Scientist: The binder covers a patch of hypoxanthine phosphoribosyltransferase where a helix and neighboring strands present hydrophobic side chains, bordered by arginines and aspartates.

The target is: MEHGIERVLISEQEIEAVVARLGREITAAYQSVEQLDLVVVGLLRGSFMFMADLVRQIKLPMVVDFLTVSSYGAGTVSSGNVKVVMDLDQSIEGKDILMVEDIIDTGHTFNKIIGLIRHRRPRSLKICTFLSKPSRRLVEVPIDFCGLTIPDEFACGYGLDHAQKYRNLPYVGVLEPALIKGQ

The starting minibinder is: VTRFRSLSLPELVLLAAFPARDPEDMEAFERGLDAYEDGRKDEARRLFERLQDRFRDDPEFRRRYR

The predicted pose of the binder on its target:
Amino acid sequence: MEHGIERVLISEQEIEAVVARLGREITAAYQSVEQLDLVVVGLLRGSFMFMADLVRQIKLPMVVDFLTVSSYGAGTVSSGNVKVVMDLDQSIEGKDILMVEDIIDTGHTFNKIIGLIRHRRPRSLKICTFLSKPSRRLVEVPIDFCGLTIPDEFACGYGLDHAQKYRNLPYVGVLEPALIKGQ
Amino acid sequence: VTRFRSLSLPELVLLAAFPARDPEDMEAFERGLDAYEDGRKDEARRLFERLQDRFRDDPEFRRRYR
Repeated sequence: MEHGIERVLISEQEIEAVVARLGREITAAYQSVEQLDLVVVGLLRGSFMFMADLVRQIKLPMVVDFLTVSSYGAGTVSSGNVKVVMDLDQSIEGKDILMVEDIIDTGHTFNKIIGLIRHRRPRSLKICTFLSKPSRRLVEVPIDFCGLTIPDEFACGYGLDHAQKYRNLPYVGVLEPALIKGQ
Repeated sequence: VTRFRSLSLPELVLLAAFPARDPEDMEAFERGLDAYEDGRKDEARRLFERLQDRFRDDPEFRRRYR
């Protein structure tokens, strides 16, 4: 067990099975779309590991891209309460967009990102999240593909960090309470 | 003469997104992301390509990605 991890919440093997299931669901959902023009968009940074595994399980032609946003920052584009730090490499107008996120908890920031993307007029927009914390949800988010629903735990690993640590773990762990003291 | 075509930056991120076993590899990946997000695309490419080269012959990497 890595230092600072109380227990494994989602094992490497469970992750593999979840990602394989999501890949099949996503493939099936787009399989009948005429003239499919799929762009799979990951939200940096936490989604990078999930995204890498997921795209290998989606059996469709696609383009991959990344988006980075923040509430404030040195982004080149500002859009209200969310600033685009790094934008997509291409126009998404008229394309089929699959947004990929590591975890949706309150839904607040992600809902604003959805609005940003819809404004660019894709032909379709679907949402995939690896993890969902509905107990933390403050804003409804239309999630089309959900990996796992998890309890209100401090989860880290598999791209998820705590203080920029643990992203590289091949599993999702629960952080020891002592390390989240004062939060 | 056939020219090798380079991968896009998003594709390089995905290939470098391997569960790193030591902090140095994760730190190098984070530096690549910093460069990418700042618009320093040549630097980001070099950093991700070095990581891909380091992982290329790793049996676990080959199992997961190629």

How do they meet?

Colleague: Binder helix 1 lies across target F48, M49, M51, A52, V64 and F66. Helix 2 also covers F48 and reaches L44, R45 and R167. All structures and outcomes here come from computation, with nothing measured at the bench. Each variant is compared with the incumbent, the best design so far.

Scientist: What does P19A/A20G/Y36F do?

Colleague: It is predicted to be very harmful. Originally, binder P19 touches target M49, the A20 backbone hydrogen-bonds to target N168, and Y36 rests against target L44, F66 and M86. The variant cannot be placed reliably, so the cause is unclear.

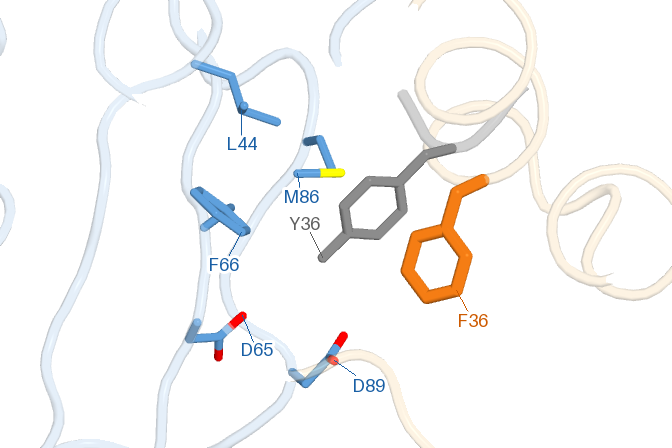
Y36F is laid onto the earlier pose, with the old side chain gray, the new one orange, and target residues including L44, F66 and M86 blue. Only one of the repeated predictions is pictured each time, with dashes for its possible hydrogen bonds; the text goes by what most predictions agree on, which may be fewer bonds.

Scientist: And E11R/E30M?

Colleague: This pair is predicted to be helpful and becomes the incumbent. In helix 1, E11 only grazes target V64, whereas arginine packs against it and hydrogen-bonds to the target M62 backbone. In helix 2, M30 trades glutamate's salt bridges with target R45 and R167 for packing against both. Either mutation could supply the gain.

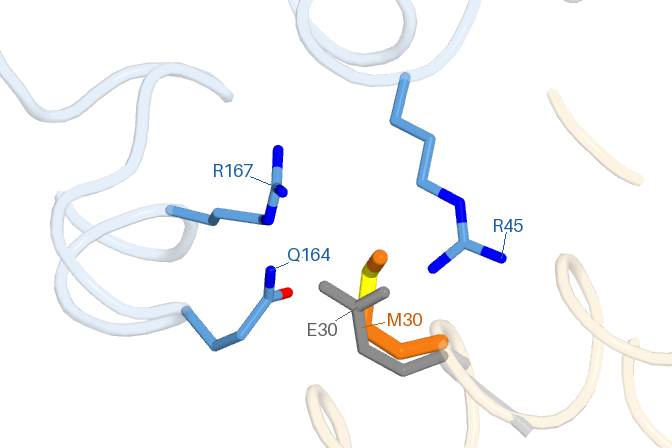
E30M is shown with target R45, Q164 and R167.

Scientist: What about P19E/L33Y/Y36I?

Colleague: Great harm is predicted. The incumbent's P19 meets target M49 and P170, while its L33 and Y36 share target L44. No dependable arrangement emerges for the variant. A new charge and reshaped side chains may suit these nonpolar contacts poorly.

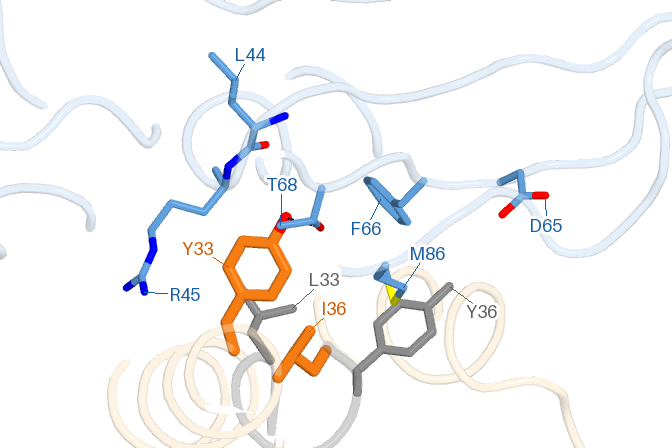
L33Y/Y36I appears with target L44, R45, F66 and M86.

Scientist: How does F29Q/K41F/R64V/Y65F fare?

Colleague: It is predicted to be severely harmful. Binder F29 and Y65 lean on target F48 and R56, respectively. K41 in helix 3 pairs with target D89, and R64 in helix 4 with target E12 and D53. Uncharged replacements cannot keep those salt bridges, which may matter, though the variant's placement is uncertain.

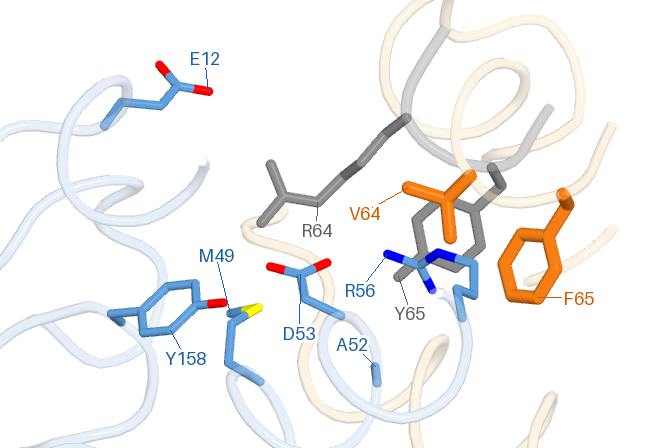
R64V/Y65F is laid onto the earlier pose beside target E12, D53 and R56.

Scientist: What follows from L14F/D34S/E37K/Y65H?

Colleague: The prediction is strongly harmful, with no trustworthy complex. Binder L14 normally nestles among target M51, A52, V55, V64 and F66, where phenylalanine may be too bulky. Binder D34 and E37 both pair with target R45, so removing one charge and reversing the other could also hurt.

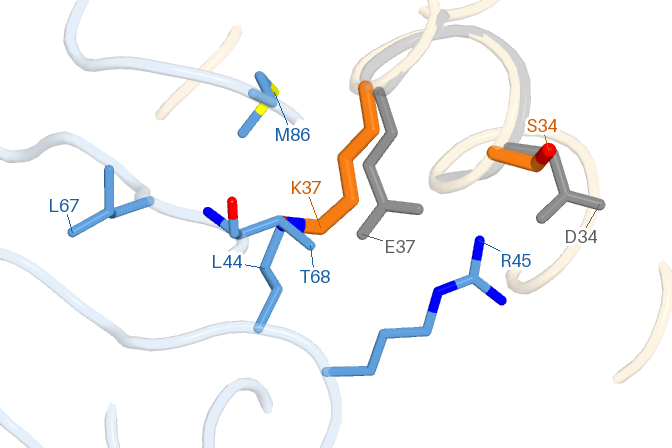
E37K/D34S is laid onto the earlier pose near target R45, T68 and M86.

Scientist: And A17V/L33F/Y65L?

Colleague: That is predicted to be very harmful. Binder V17 adds target M49 and A52 to alanine's F48 contact, and F33 adds target F48. However, loop residue L65 lets go of target R56, and binder R11 loses its hydrogen bond. Extra bulk at 17 and 33 may shift the binder at the expense of other contacts.

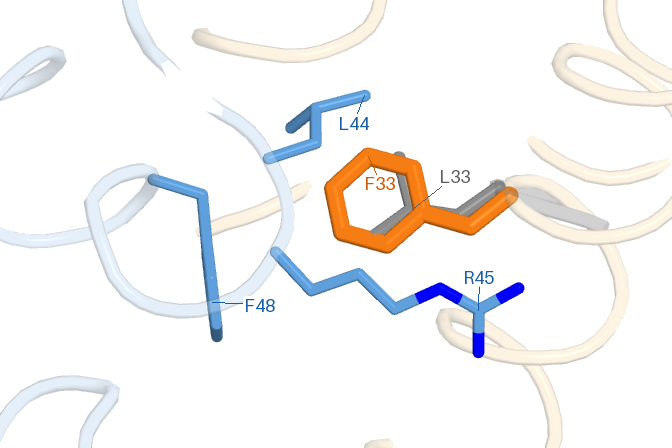
L33F is drawn with target L44, R45 and F48.

Scientist: What happens with V13I/L15M/F29T?

Colleague: Predicted to be helpful, all three carry forward. Binder I13, one carbon larger than valine, keeps target F66 and reaches L44. T29 still touches target F48, and binder A20 and M30 now meet that ring too, perhaps because threonine leaves room. Position 15 has no lasting target contact either way. No single mutation can claim the credit.

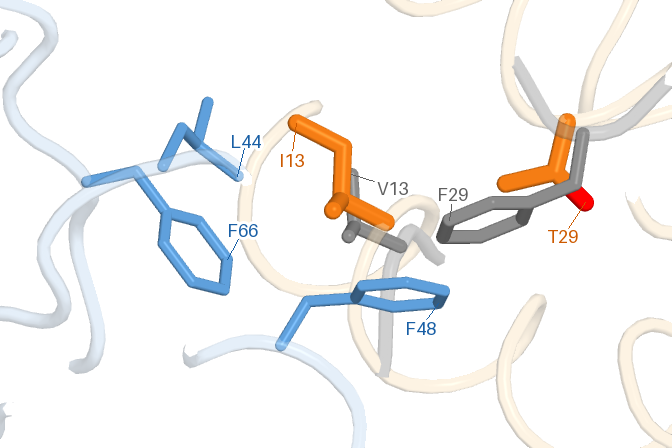
V13I/F29T appears beside target L44, F48 and F66.

Scientist: How about R3D/Y36F/L47I/Q52L?

Colleague: This variant is predicted to be helpful and takes over as incumbent. Binder F36 keeps tyrosine's contacts with target L44 and M86, suggesting the hydroxyl is dispensable, and Y65 regains target R56. Loop position 3 and helix 3 positions 47 and 52 never steadily touch the target, so contacts explain little. Y36F also appears in the first variant, a reminder that a group's outcome does not judge each member.

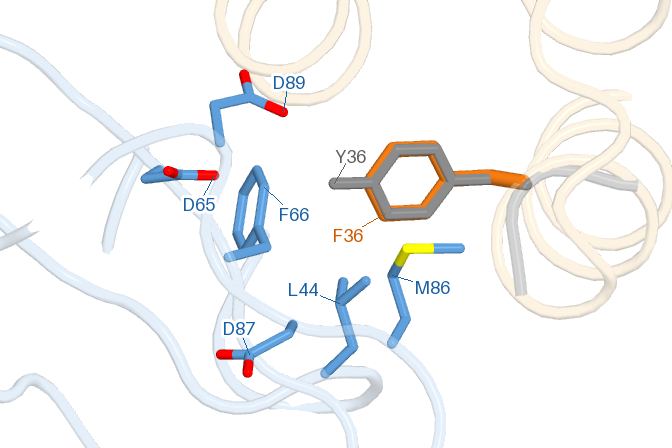
Y36F is shown among target L44, F66 and M86.

Scientist: What does I13L/L14I/M30V give?

Colleague: It is predicted to be harmful. Binder L13 adds target L44 and I14 adds target V55, but V30 exchanges methionine's contacts with target F48 and R167 for Q164. Binder A20 and M26 also leave F48. Uncovering that ring may outweigh the added packing.

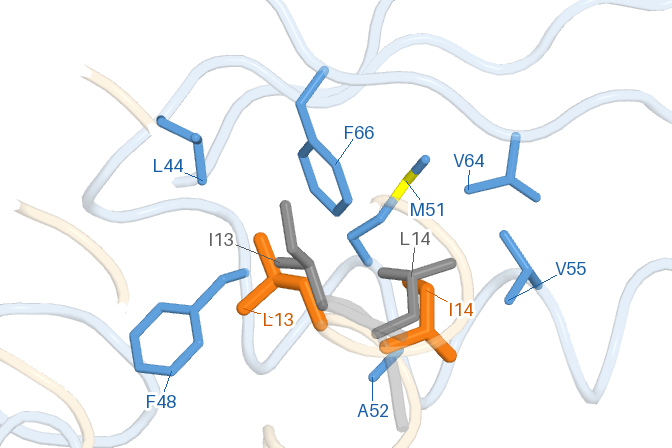
L14I/I13L is drawn with target L44, V55, V64 and F66.

Scientist: And L14M/L33I/E37D?

Colleague: These are predicted to be highly harmful together. Binder M14 adds target V55, while I33 swaps target R45 for F48. D37 retains the hydrogen bond to target T68 but loses the R45 salt bridge, plausibly because aspartate is shorter. Keeping a charge need not preserve its reach.

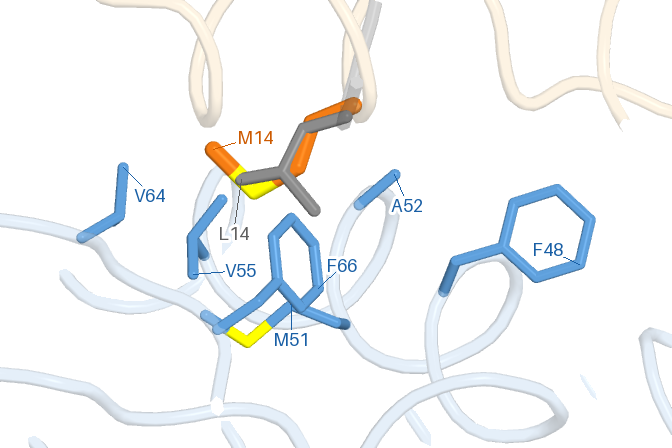
L14M appears among target M51, A52, V55, V64 and F66.

Scientist: What about P10F/A17K, in helix 1?

Colleague: The predicted harm is large. Binder F10 keeps proline's contacts with target V64, D65 and F66 and adds D89. K17 gains a salt bridge to target D53 but leaves F48, as does binder A20. The new charge pair may not repay the disturbed hydrophobic packing.

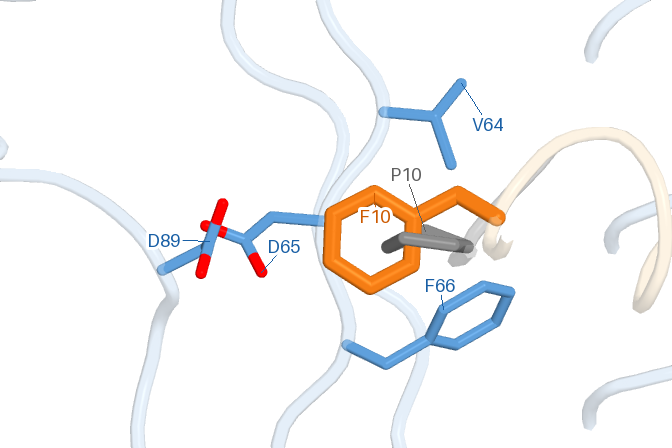
P10F is shown with target V64, D65, F66 and D89.

Scientist: How does R11H/E37R compare?

Colleague: It is predicted to be very harmful. Binder H11 only brushes target V64, where arginine packs. At binder position 37, the salt bridge to target R45 and hydrogen bond to T68 disappear. Arginine instead puts positive charge beside R45, probably causing repulsion.

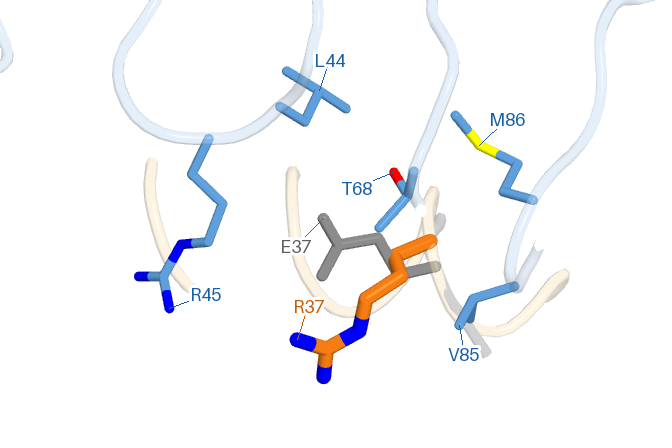
E37R is drawn beside target R45, T68 and V85.

Scientist: And L14Y/M26Q/K41S/Y65Q?

Colleague: Severely harmful, by prediction, and without a reliable placement. Tyrosine brings bulk and a hydroxyl to binder L14's hydrophobic site. M26Q makes a helix 2 contact with target F48 more polar, and S41 cannot keep the salt bridge to target D89. Any of the mutations could contribute.

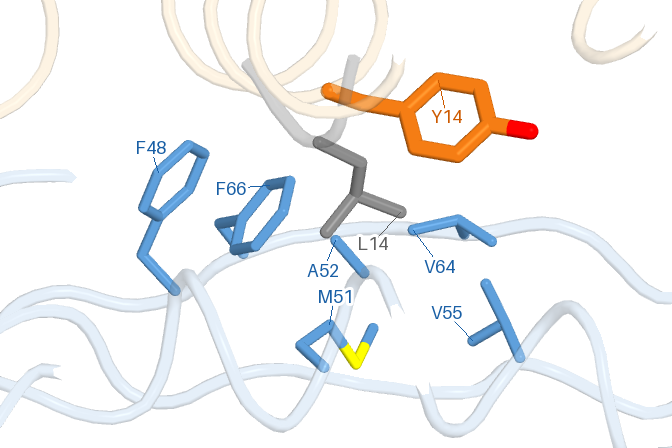
L14Y appears with target M51, A52, V64 and F66.

Scientist: What comes of A20L/R21Q/P23Y/M26N, where helices 1 and 2 meet?

Colleague: The set is predicted to be strongly harmful. Binder L20 spreads from target F48 to M49 and N168, but Q21 loses the backbone hydrogen bond to N168, and position 23 stays peripheral. Binder N26 gives up methionine's contacts with target F48, R167 and N168, perhaps being too short and polar.

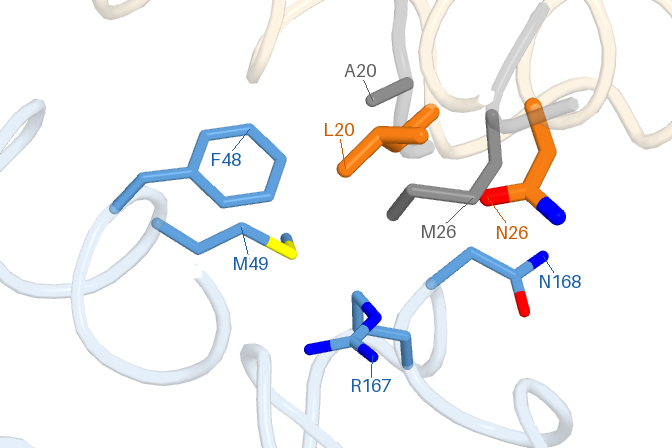
A20L/M26N is shown with target F48, M49, R167 and N168.

Scientist: What does A17L/D34W do?

Colleague: It is predicted to do great harm. Binder W34 packs against target R45 and Q164 but forfeits the R45 salt bridge. L17 keeps target F48 and trades M49 for A52, while binder A20 and R21 lose their contacts, suggesting that leucine displaces the end of helix 1.

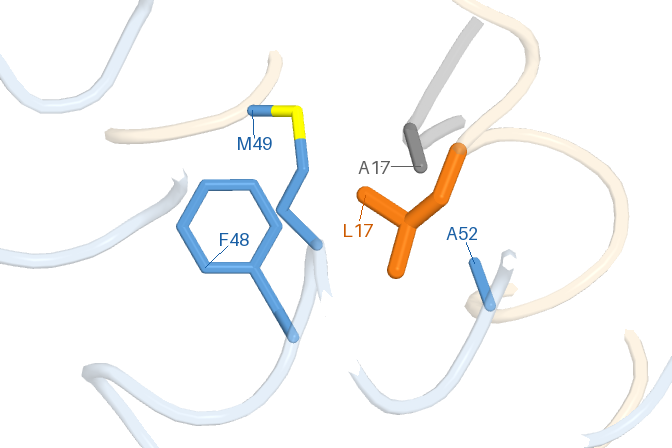
A17L is drawn with target F48, M49 and A52.

Scientist: Which design stands best overall?

Colleague: The one carrying R3D/E11R/V13I/L15M/F29T/E30M/Y36F/L47I/Q52L. Together these are predicted to be very helpful relative to the start, and the interface is modelled with confidence.

Its sequence is: VTDFRSLSLPRLILMAAFPARDPEDMEATMRGLDAFEDGRKDEARRIFERLLDRFRDDPEFRRRYR

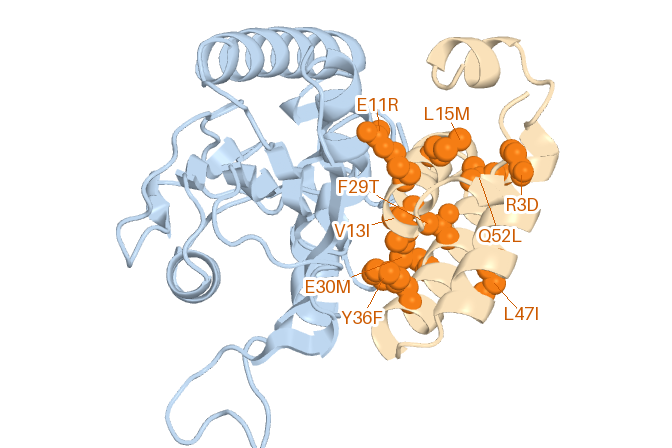
The final complex shows the target in pale blue and the binder in pale orange, with side chains that differ from the start as orange spheres.

Scientist: What does this target want from a binder?

Colleague: Since the mutations come in groups, the preferences are inferred. The predictions favor a hydrophobic center, with binder P10, I13 and L14 over target F66, R11 against V64, and L33 and F36 against L44. Around target F48, they favor small side chains at binder 17, 20 and 29 and flexible methionines at 26 and 30.

At the rim, they favor complementary charges: binder D34 and E37 facing target R45, K41 facing D89, and R64 facing D53. They disfavor variants that put aromatics at binder 14 or 33, enlarge 17, uncover target F48, or shorten or reverse the acidic side chain at binder 37.